Substitutions in a nanobody directed at a YCII-related domain-containing protein

The surface covered by the nanobody comprised two helical stretches and the loops following them on a YCII-related domain-containing protein from Rhodobacterales. It offered nonpolar side chains, exposed backbone, and an arginine next to an aspartate. All structures and binding outcomes described here, however plausible, were computed and not measured.

Target sequence: MPVANVVMFEFETSADLENWAEWYKRDGPFPNNEISLFVKTGETSAFGIASYPTEEDRVSGGKLRDALVKGDVPFKIKEIIPFGGPVLVEFIDGVLFPKRVK

Starting nanobody sequence: EVQLVESGGGLVQPGGSLRLSCAASGFNFLFYRMSWVRQAPGKGLEWVATINWKGNEKYYVDSVKGRFTISRDNAKKSLYLQMNSLRAEDTAVYYCARLSMLGDNPRSVEDVDHRGQGTLVTVSS

Structure prediction before any mutation:
Amino acid sequence: MPVANVVMFEFETSADLENWAEWYKRDGPFPNNEISLFVKTGETSAFGIASYPTEEDRVSGGKLRDALVKGDVPFKIKEIIPFGGPVLVEFIDGVLFPKRVK
Amino acid sequence: EVQLVESGGGLVQPGGSLRLSCAASGFNFLFYRMSWVRQAPGKGLEWVATINWKGNEKYYVDSVKGRFTISRDNAKKSLYLQMNSLRAEDTAVYYCARLSMLGDNPRSVEDVDHRGQGTLVTVSS
Repeated sequence: MPVANVVMFEFETSADLENWAEWYKRDGPFPNNEISLFVKTGETSAFGIASYPTEEDRVSGGKLRDALVKGDVPFKIKEIIPFGGPVLVEFIDGVLFPKRVK
Repeated sequence: EVQLVESGGGLVQPGGSLRLSCAASGFNFLFYRMSWVRQAPGKGLEWVATINWKGNEKYYVDSVKGRFTISRDNAKKSLYLQMNSLRAEDTAVYYCARLSMLGDNPRSVEDVDHRGQGTLVTVSS
């Protein structure tokens, strides 16, 4: 059963949010990530969802995120609030994941 | 302070091999794409190779494909270039280069925001 990080982001500016999205598009995702979404929810706010095959991978992904944002990076973040848990239901292109084998 | 220190250059005969190393300090090496760039005598900077932070995407200029291998060791904060089947036209000062985190072209010198002092590679009989 996959597990996910669900992360609430508040960026200092809208440019910081856009810079995170650009970096993640080019250099993401973190290792062993299966599905990753970064959803803009306001001018400076976003939710990130990242699924992993194991709890160890989920924890590692969160540690990498935290290490990244502590650095001198071009995406200044006002607040990060992470949650973690199992992915109970996953549809991809309208089909329950993992794909049904016929 | 960002520091990049290259080593491993020298004189080698055509067809020979060299391994360049770069020691990085003063920044979080893990999250940066890294490149090797070179400058032949009397020429401008030429991009040679780039590796992403995970080490799973590698890019090479056409003239070195199949002969050069870029690699990194994130635990040691080190970047490497294995150069095989060296040719006279590979003679240059080789620079370890850090790419801007917002750079969008891994195949050019335009996104380089820091480089070291360089190490000279001479390929000559």

Numbering is sequential along each chain and follows no antibody scheme. Residues belong to the binder unless identified as the target's.

In the starting model, Phe31 of CDR1 lay against target Leu64, Ala67 and Leu68, and Arg33 formed a salt bridge with target Asp27. In CDR2, Trp53 and Lys54 hydrogen-bonded to the target backbone from Asp27 to Pro29. In CDR3, Met101 rested on target Trp23, Val73 and Pro74, while Leu102, Gly103 and Asp104 gathered around target Arg26.

Trial 1 put aspartate in place of Asn52, arginine in place of Trp53 and proline in place of Asp104. Frankly, the prediction looked like a large step backward. Asn52 had only grazed target Asp27, but Trp53 had lain against target Asp27, Phe30, Pro31 and Leu64, and Asp104 against target Arg26. The variant could not be placed reliably, and no single substitution could be blamed.

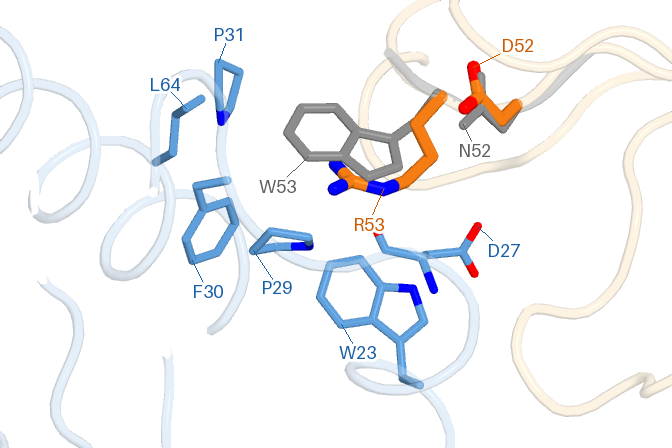
Arginine in place of Trp53 and aspartate in place of Asn52, overlaid on the earlier pose near target Asp27, Phe30, Pro31 and Leu64, with old side chains gray, new ones orange and target residues blue. Dashes in these pictures mark polar contacts in a single prediction; some don't hold up in repeat predictions, and the text doesn't count them.

Trial 2 tested proline in place of Asp104 alone. In summary, it was a predicted setback. The aspartate had leaned on target Arg26, whereas the proline variant had no dependable binding geometry. Proline restricts the backbone and lacks an amide hydrogen, so it may have distorted this part of CDR3.

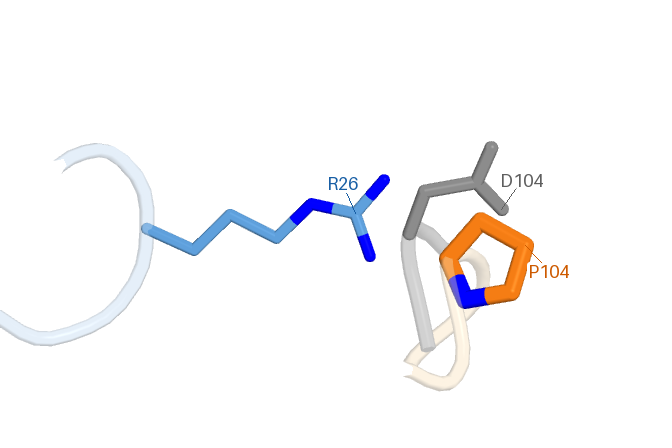
Proline in place of Asp104, beside target Arg26.

Trial 3 put threonine in place of Val109. Predicted affinity was essentially unaltered. Neither side chain made lasting contact with the target from this CDR3 position. Arg33 and Lys54 lost some packing against target Asp27 and Pro31, respectively, at no evident cost, and the starting design was kept.

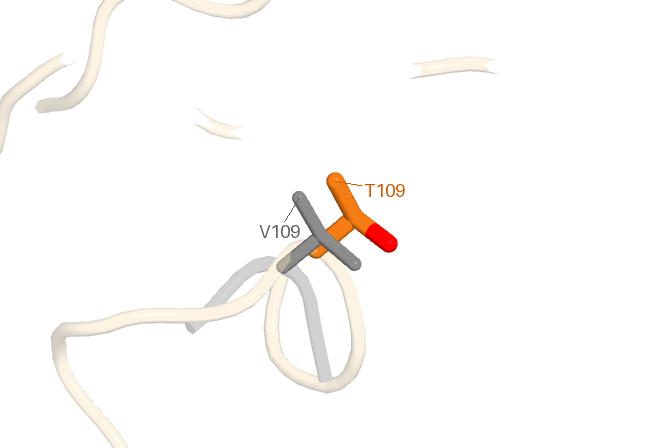
Threonine in place of Val109, with no target residue near enough to draw.

Trial 4 combined arginine in place of Trp53, proline in place of Asp104 and serine in place of Asn105. This binder was predicted to be a far weaker hit than the best design so far. Asn105 had made no persistent target contact, and the variant's position was uncertain. Because the loss exceeded that from proline alone, removal of the well-packed Trp53 ring was a plausible, though unisolated, contributor.

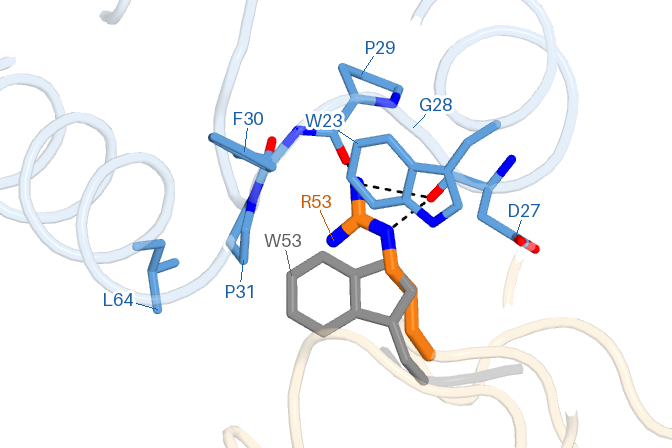
Arginine in place of Trp53, near target Asp27, Phe30, Pro31 and Leu64.

Trial 5 put isoleucine in place of Phe31. Against the target, the variant was predicted to perform far worse than the best design so far. Phenylalanine had covered target Leu64, Ala67 and Leu68, and no trustworthy complex emerged without it. Hydrophobicity alone seemed insufficient, perhaps because the shorter, branched isoleucine could not reproduce the ring's reach and flat face.

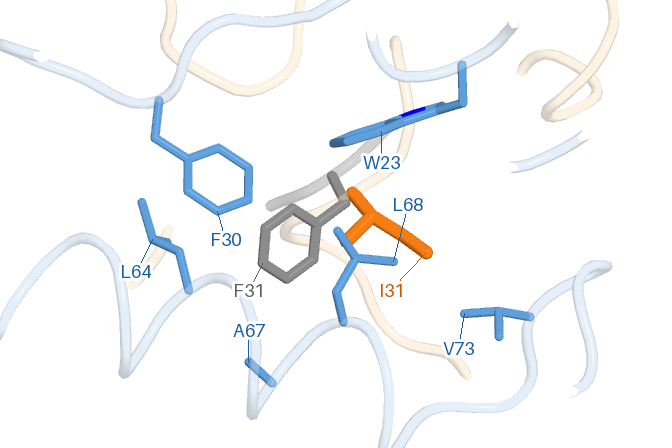
Isoleucine in place of Phe31, near target Leu64, Ala67 and Leu68.

Trial 6 introduced tryptophan in place of Phe31, asparagine in place of Lys54 and tyrosine in place of Gly103. With these, modelled binding weakened greatly. The original residues had supplied packing on the target helix and hydrogen bonds to target Gly28, Pro29 and Arg26. A bulkier ring at 31 or a shorter donor at 54 might have fitted poorly, but the variant gave no reliable structure in which to check.

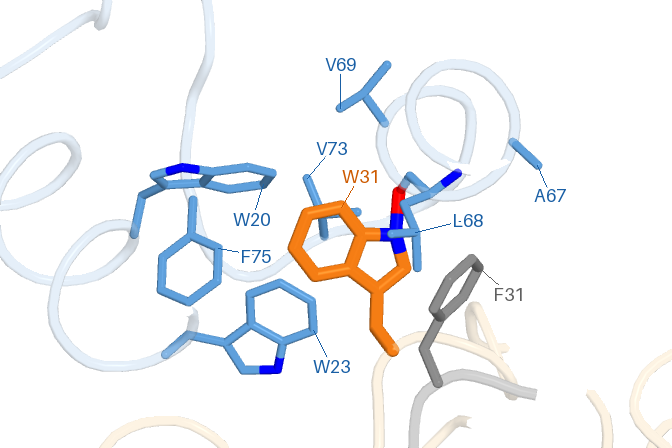
Tryptophan in place of Phe31, near target Trp23, Ala67, Leu68 and Val73.

Trial 7 put aspartate in place of Asn28. On a plain reading, the prediction looked like an improvement. This CDR1 asparagine had just brushed target Ala67, and the aspartate held no steady contact, so direct contacts did not explain the gain. Asp28 was carried forward in the best design so far.

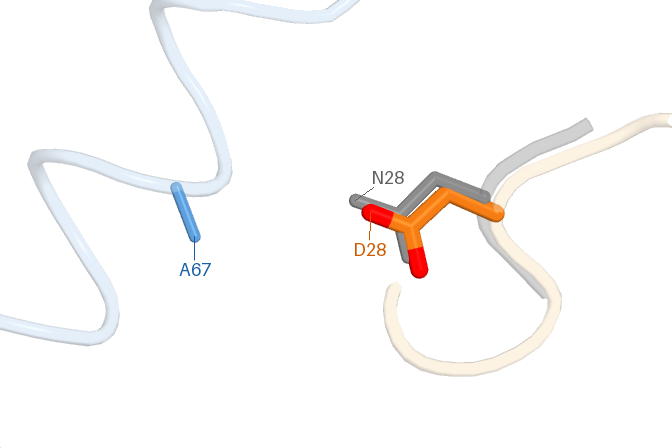
Aspartate in place of Asn28, near target Ala67.

Trial 8 paired glutamate in place of Phe31 with leucine in place of Arg33. In sum, the computed result was a severe setback. The pair put a charge where a ring had met the target's leucines and removed the salt bridge to target Asp27. Either could have been costly, and the new contacts could not be established.

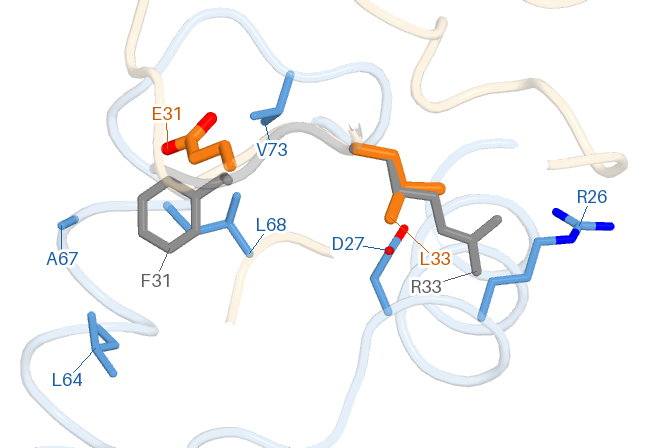
Glutamate in place of Phe31 and leucine in place of Arg33, overlaid on the earlier pose near target Asp27, Leu64, Ala67 and Leu68.

Trial 9 put threonine in place of Asp104, glutamate in place of Arg107 and glycine in place of Ser108, all in CDR3. Predicted affinity was compromised. Thr104 scarcely reached target Arg26, on which the aspartate had rested, while positions 107 and 108 had no stable contact before or after. The diminished contact may have mattered, but its effect was not isolated.

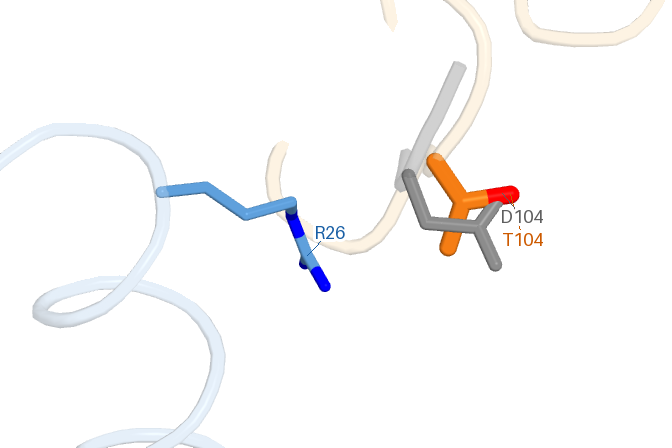
Threonine in place of Asp104, beside target Arg26.

Trial 10 put tryptophan in place of Gly103, lysine in place of Asp104 and glycine in place of Ser108. This binder was a stronger predicted hit than the best design so far. Gly103 had by then only skimmed target Arg26. Trp103 lay against target Arg26 and Asp27, hydrogen-bonding to the former through its backbone and also to the latter. These additions plausibly outweighed the like charges of Lys104 and target Arg26 coming close, and the loss of the Leu102 backbone bond to that arginine. Gly108 made no steady contact. All three substitutions were carried forward, their separate shares unknown.

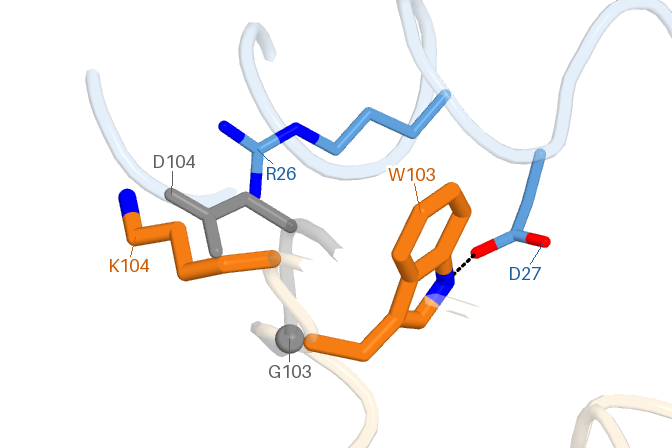
Tryptophan in place of Gly103 and lysine in place of Asp104, beside target Arg26 and Asp27.

Trial 11 combined arginine in place of Trp53, arginine in place of Lys54 and proline in place of Lys104. Against the target, the modelled variant performed far worse than the best design so far. Trp53 had contacted target Trp23, Asp27, Phe30, Pro31 and Leu64, and Lys54 had bonded to the backbone of target Gly28 and Pro29. No convincing arrangement replaced these contacts, in keeping with earlier variants carrying both Arg53 and Pro104.

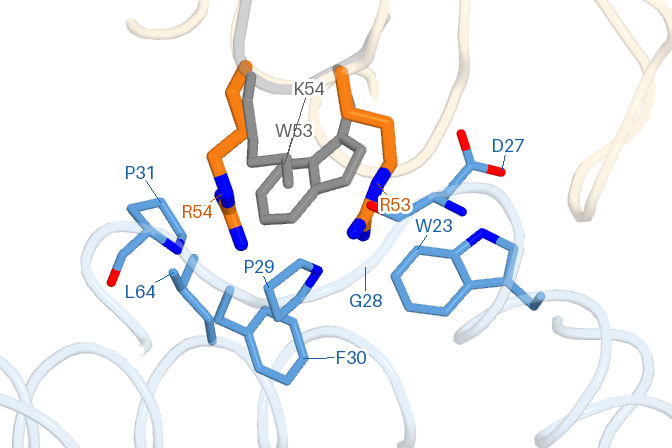
Arginines in place of Trp53 and Lys54, overlaid on the earlier pose near target Asp27 through Pro31 and Leu64.

Trial 12 tested glutamate in place of Arg107 alone. With it, predicted binding held roughly steady. Neither residue engaged the target consistently, which may explain why the charge reversal was tolerated. The best design so far was unchanged.

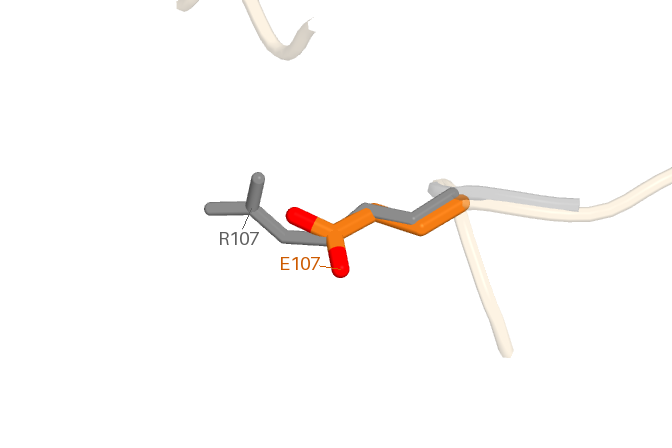
Glutamate in place of Arg107, with no target residue near enough to draw.

Trial 13 put glutamine in place of Asp28 and leucine in place of Met101. The mutant looked like a step backward in the prediction. Gln28 gained a hydrogen bond to the backbone of target Ala67, and Leu101 kept methionine's contacts with target Trp23, Val73 and Pro74, while Trp53 lost touch with target Leu64. The contacts gave no clear explanation, and an added hydrogen bond evidently did not guarantee a gain.

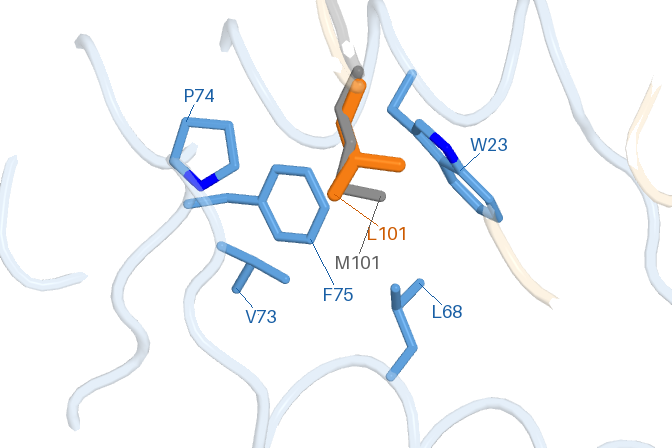
Leucine in place of Met101, near target Trp23, Val73 and Pro74.

Trial 14 put lysine in place of Trp103. In short, it was a major predicted setback. Tryptophan had packed and hydrogen-bonded across target Arg26 and Asp27, whereas the lysine variant could not be positioned with confidence. Lysine might have paired with the target aspartate, but it lacked the broad ring and may have been repelled by the adjacent arginine.

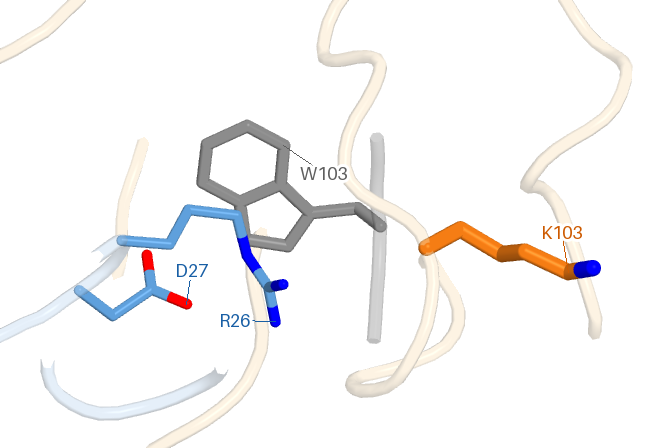
Lysine in place of Trp103, beside target Arg26 and Asp27.

Trial 15 paired tyrosine in place of Arg33 with aspartate in place of Leu102. Computed affinity was reduced. Tyr33 touched and hydrogen-bonded to target Asp27 but could not form the salt bridge. Asp102 gave up leucine's packing on target Asn19 and Pro74 and hardly reached target Arg26. Met101 also lost target Trp23 and Val73, and Trp53 lost target Leu64, suggesting a wider loosening.

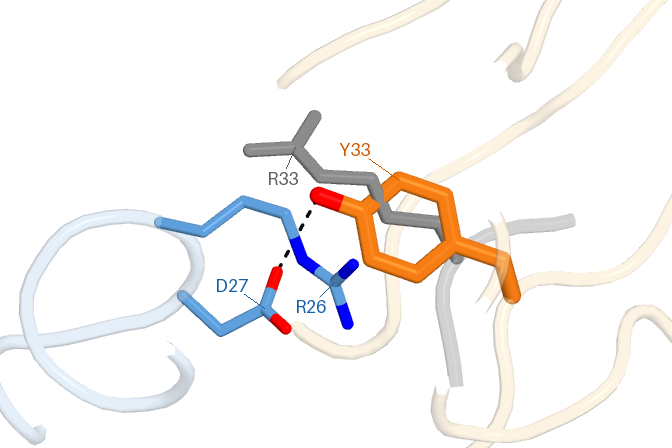
Tyrosine in place of Arg33, beside target Arg26 and Asp27.

Trial 16 again put threonine in place of Val109. Against the target, the variant was expected to perform about on par with the best design so far. Neither residue made sustained contact, so the added hydroxyl apparently had little to act on. Valine was kept.

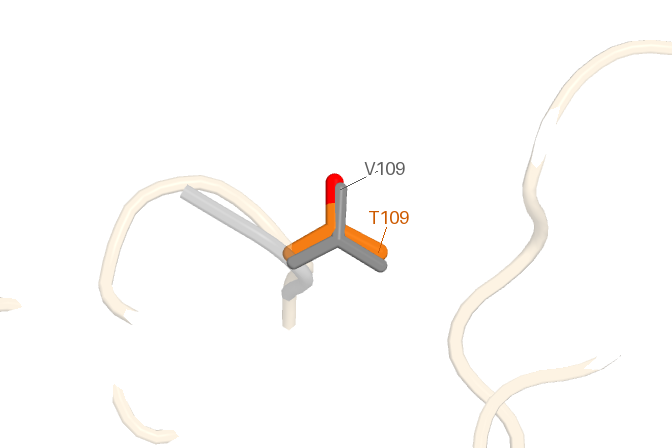
Threonine in place of Val109, with no target residue close enough to show.

Trial 17 put arginine in place of Tyr32 and glutamate in place of Arg107. With both, predicted binding improved. Tyr32, in CDR1, had lightly touched target Asp72, but neither new residue made a lasting contact, and Trp53 lost its packing on target Leu64. The contacts therefore did not explain the gain. Glu107 alone had been neutral, which pointed to Arg32 or to the combination, possibly through longer-range electrostatics. Both were carried forward.

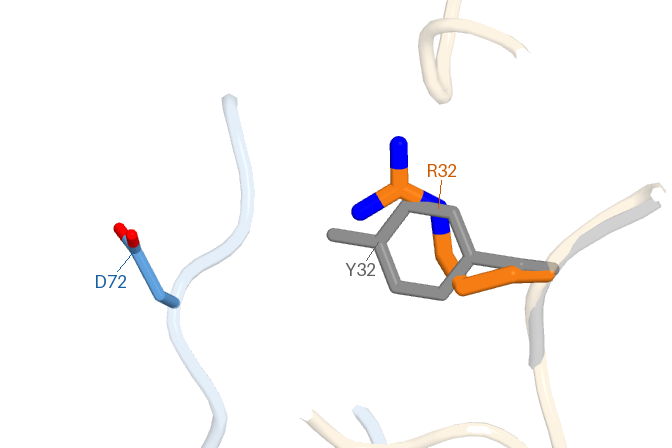
Arginine in place of Tyr32, near target Asp72.

Trial 18 put methionine in place of Phe31. Put bluntly, the prediction looked like a long step backward. Methionine kept target Leu64 but exchanged target Ala67 and Leu68 for Trp23 and Phe30. Binder Leu30 came to rest on target Pro31, Trp53 lost its packing on target Asp27, and Lys54 lost its bonds to the target backbone. The phenyl ring may thus have helped hold the neighboring CDR2 in register.

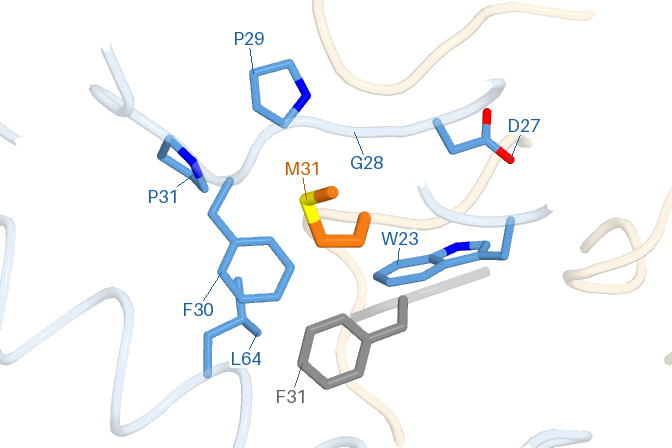
Methionine in place of Phe31, near target Trp23, Phe30 and Leu64.

Trial 19 combined arginine in place of Trp53 with serine in place of Glu110. Overall, it was a large predicted setback. Glu110, in CDR3, had held no steady contact, whereas Trp53 had covered target Asp27, Phe30 and Pro31. The variant yielded no credible complex. A flexible, charged side chain probably suited this largely nonpolar patch poorly, although Arg53 was never tested alone.

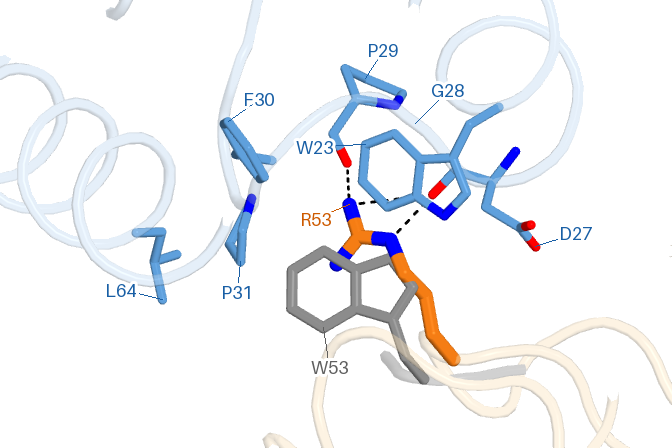
Arginine in place of Trp53, near target Asp27, Phe30 and Pro31.

The best design overall came from trial 17 and carried Asp28, Arg32, Trp103, Lys104, Glu107 and Gly108. It was predicted to bind far better than the starting nanobody, and its interface was modelled with confidence.

Final sequence: EVQLVESGGGLVQPGGSLRLSCAASGFDFLFRRMSWVRQAPGKGLEWVATINWKGNEKYYVDSVKGRFTISRDNAKKSLYLQMNSLRAEDTAVYYCARLSMLWKNPEGVEDVDHRGQGTLVTVSS

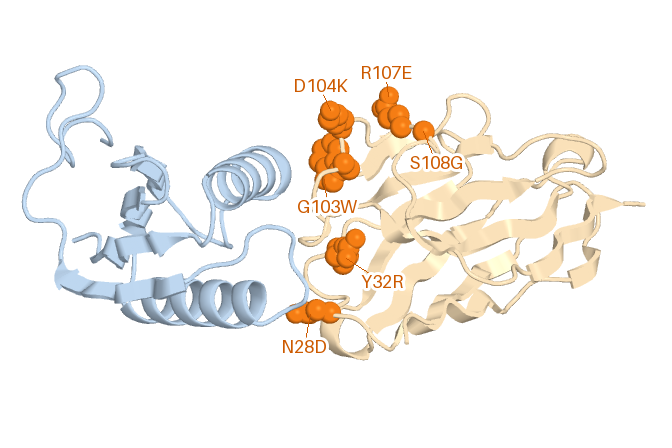
The whole final complex, with the target pale blue, the binder pale orange and side chains that differ from the start shown as orange spheres.

The predictions favored a binder with an aromatic residue anchoring each CDR: Phe31 on target Leu64, Ala67 and Leu68, Trp53 on target Asp27, Phe30 and Pro31, and Trp103 across target Arg26 and Asp27. Single substitutions supported Phe31 and Trp103, while the case for Trp53 rested on combinations. With similarly indirect support, they favored a positive Arg33 to pair with target Asp27 and a long donor, Lys54, to reach the backbone of target Gly28 and Pro29. Nonpolar side chains completed the interface, with Met101 on target Trp23, Pro74 and Phe75, and Leu102 on target Asn19, Glu22 and Pro74. At the margin, Asp28 and the pairing of Arg32 with Glu107 were favored without a clear structural reason, and positions 107 and 109 tolerated the single substitutions tried. The predictions argued against isoleucine or methionine at 31, lysine at 103 and proline at 104, and against combinations that put a charge at 31, 53 or 102 or removed the one at 33.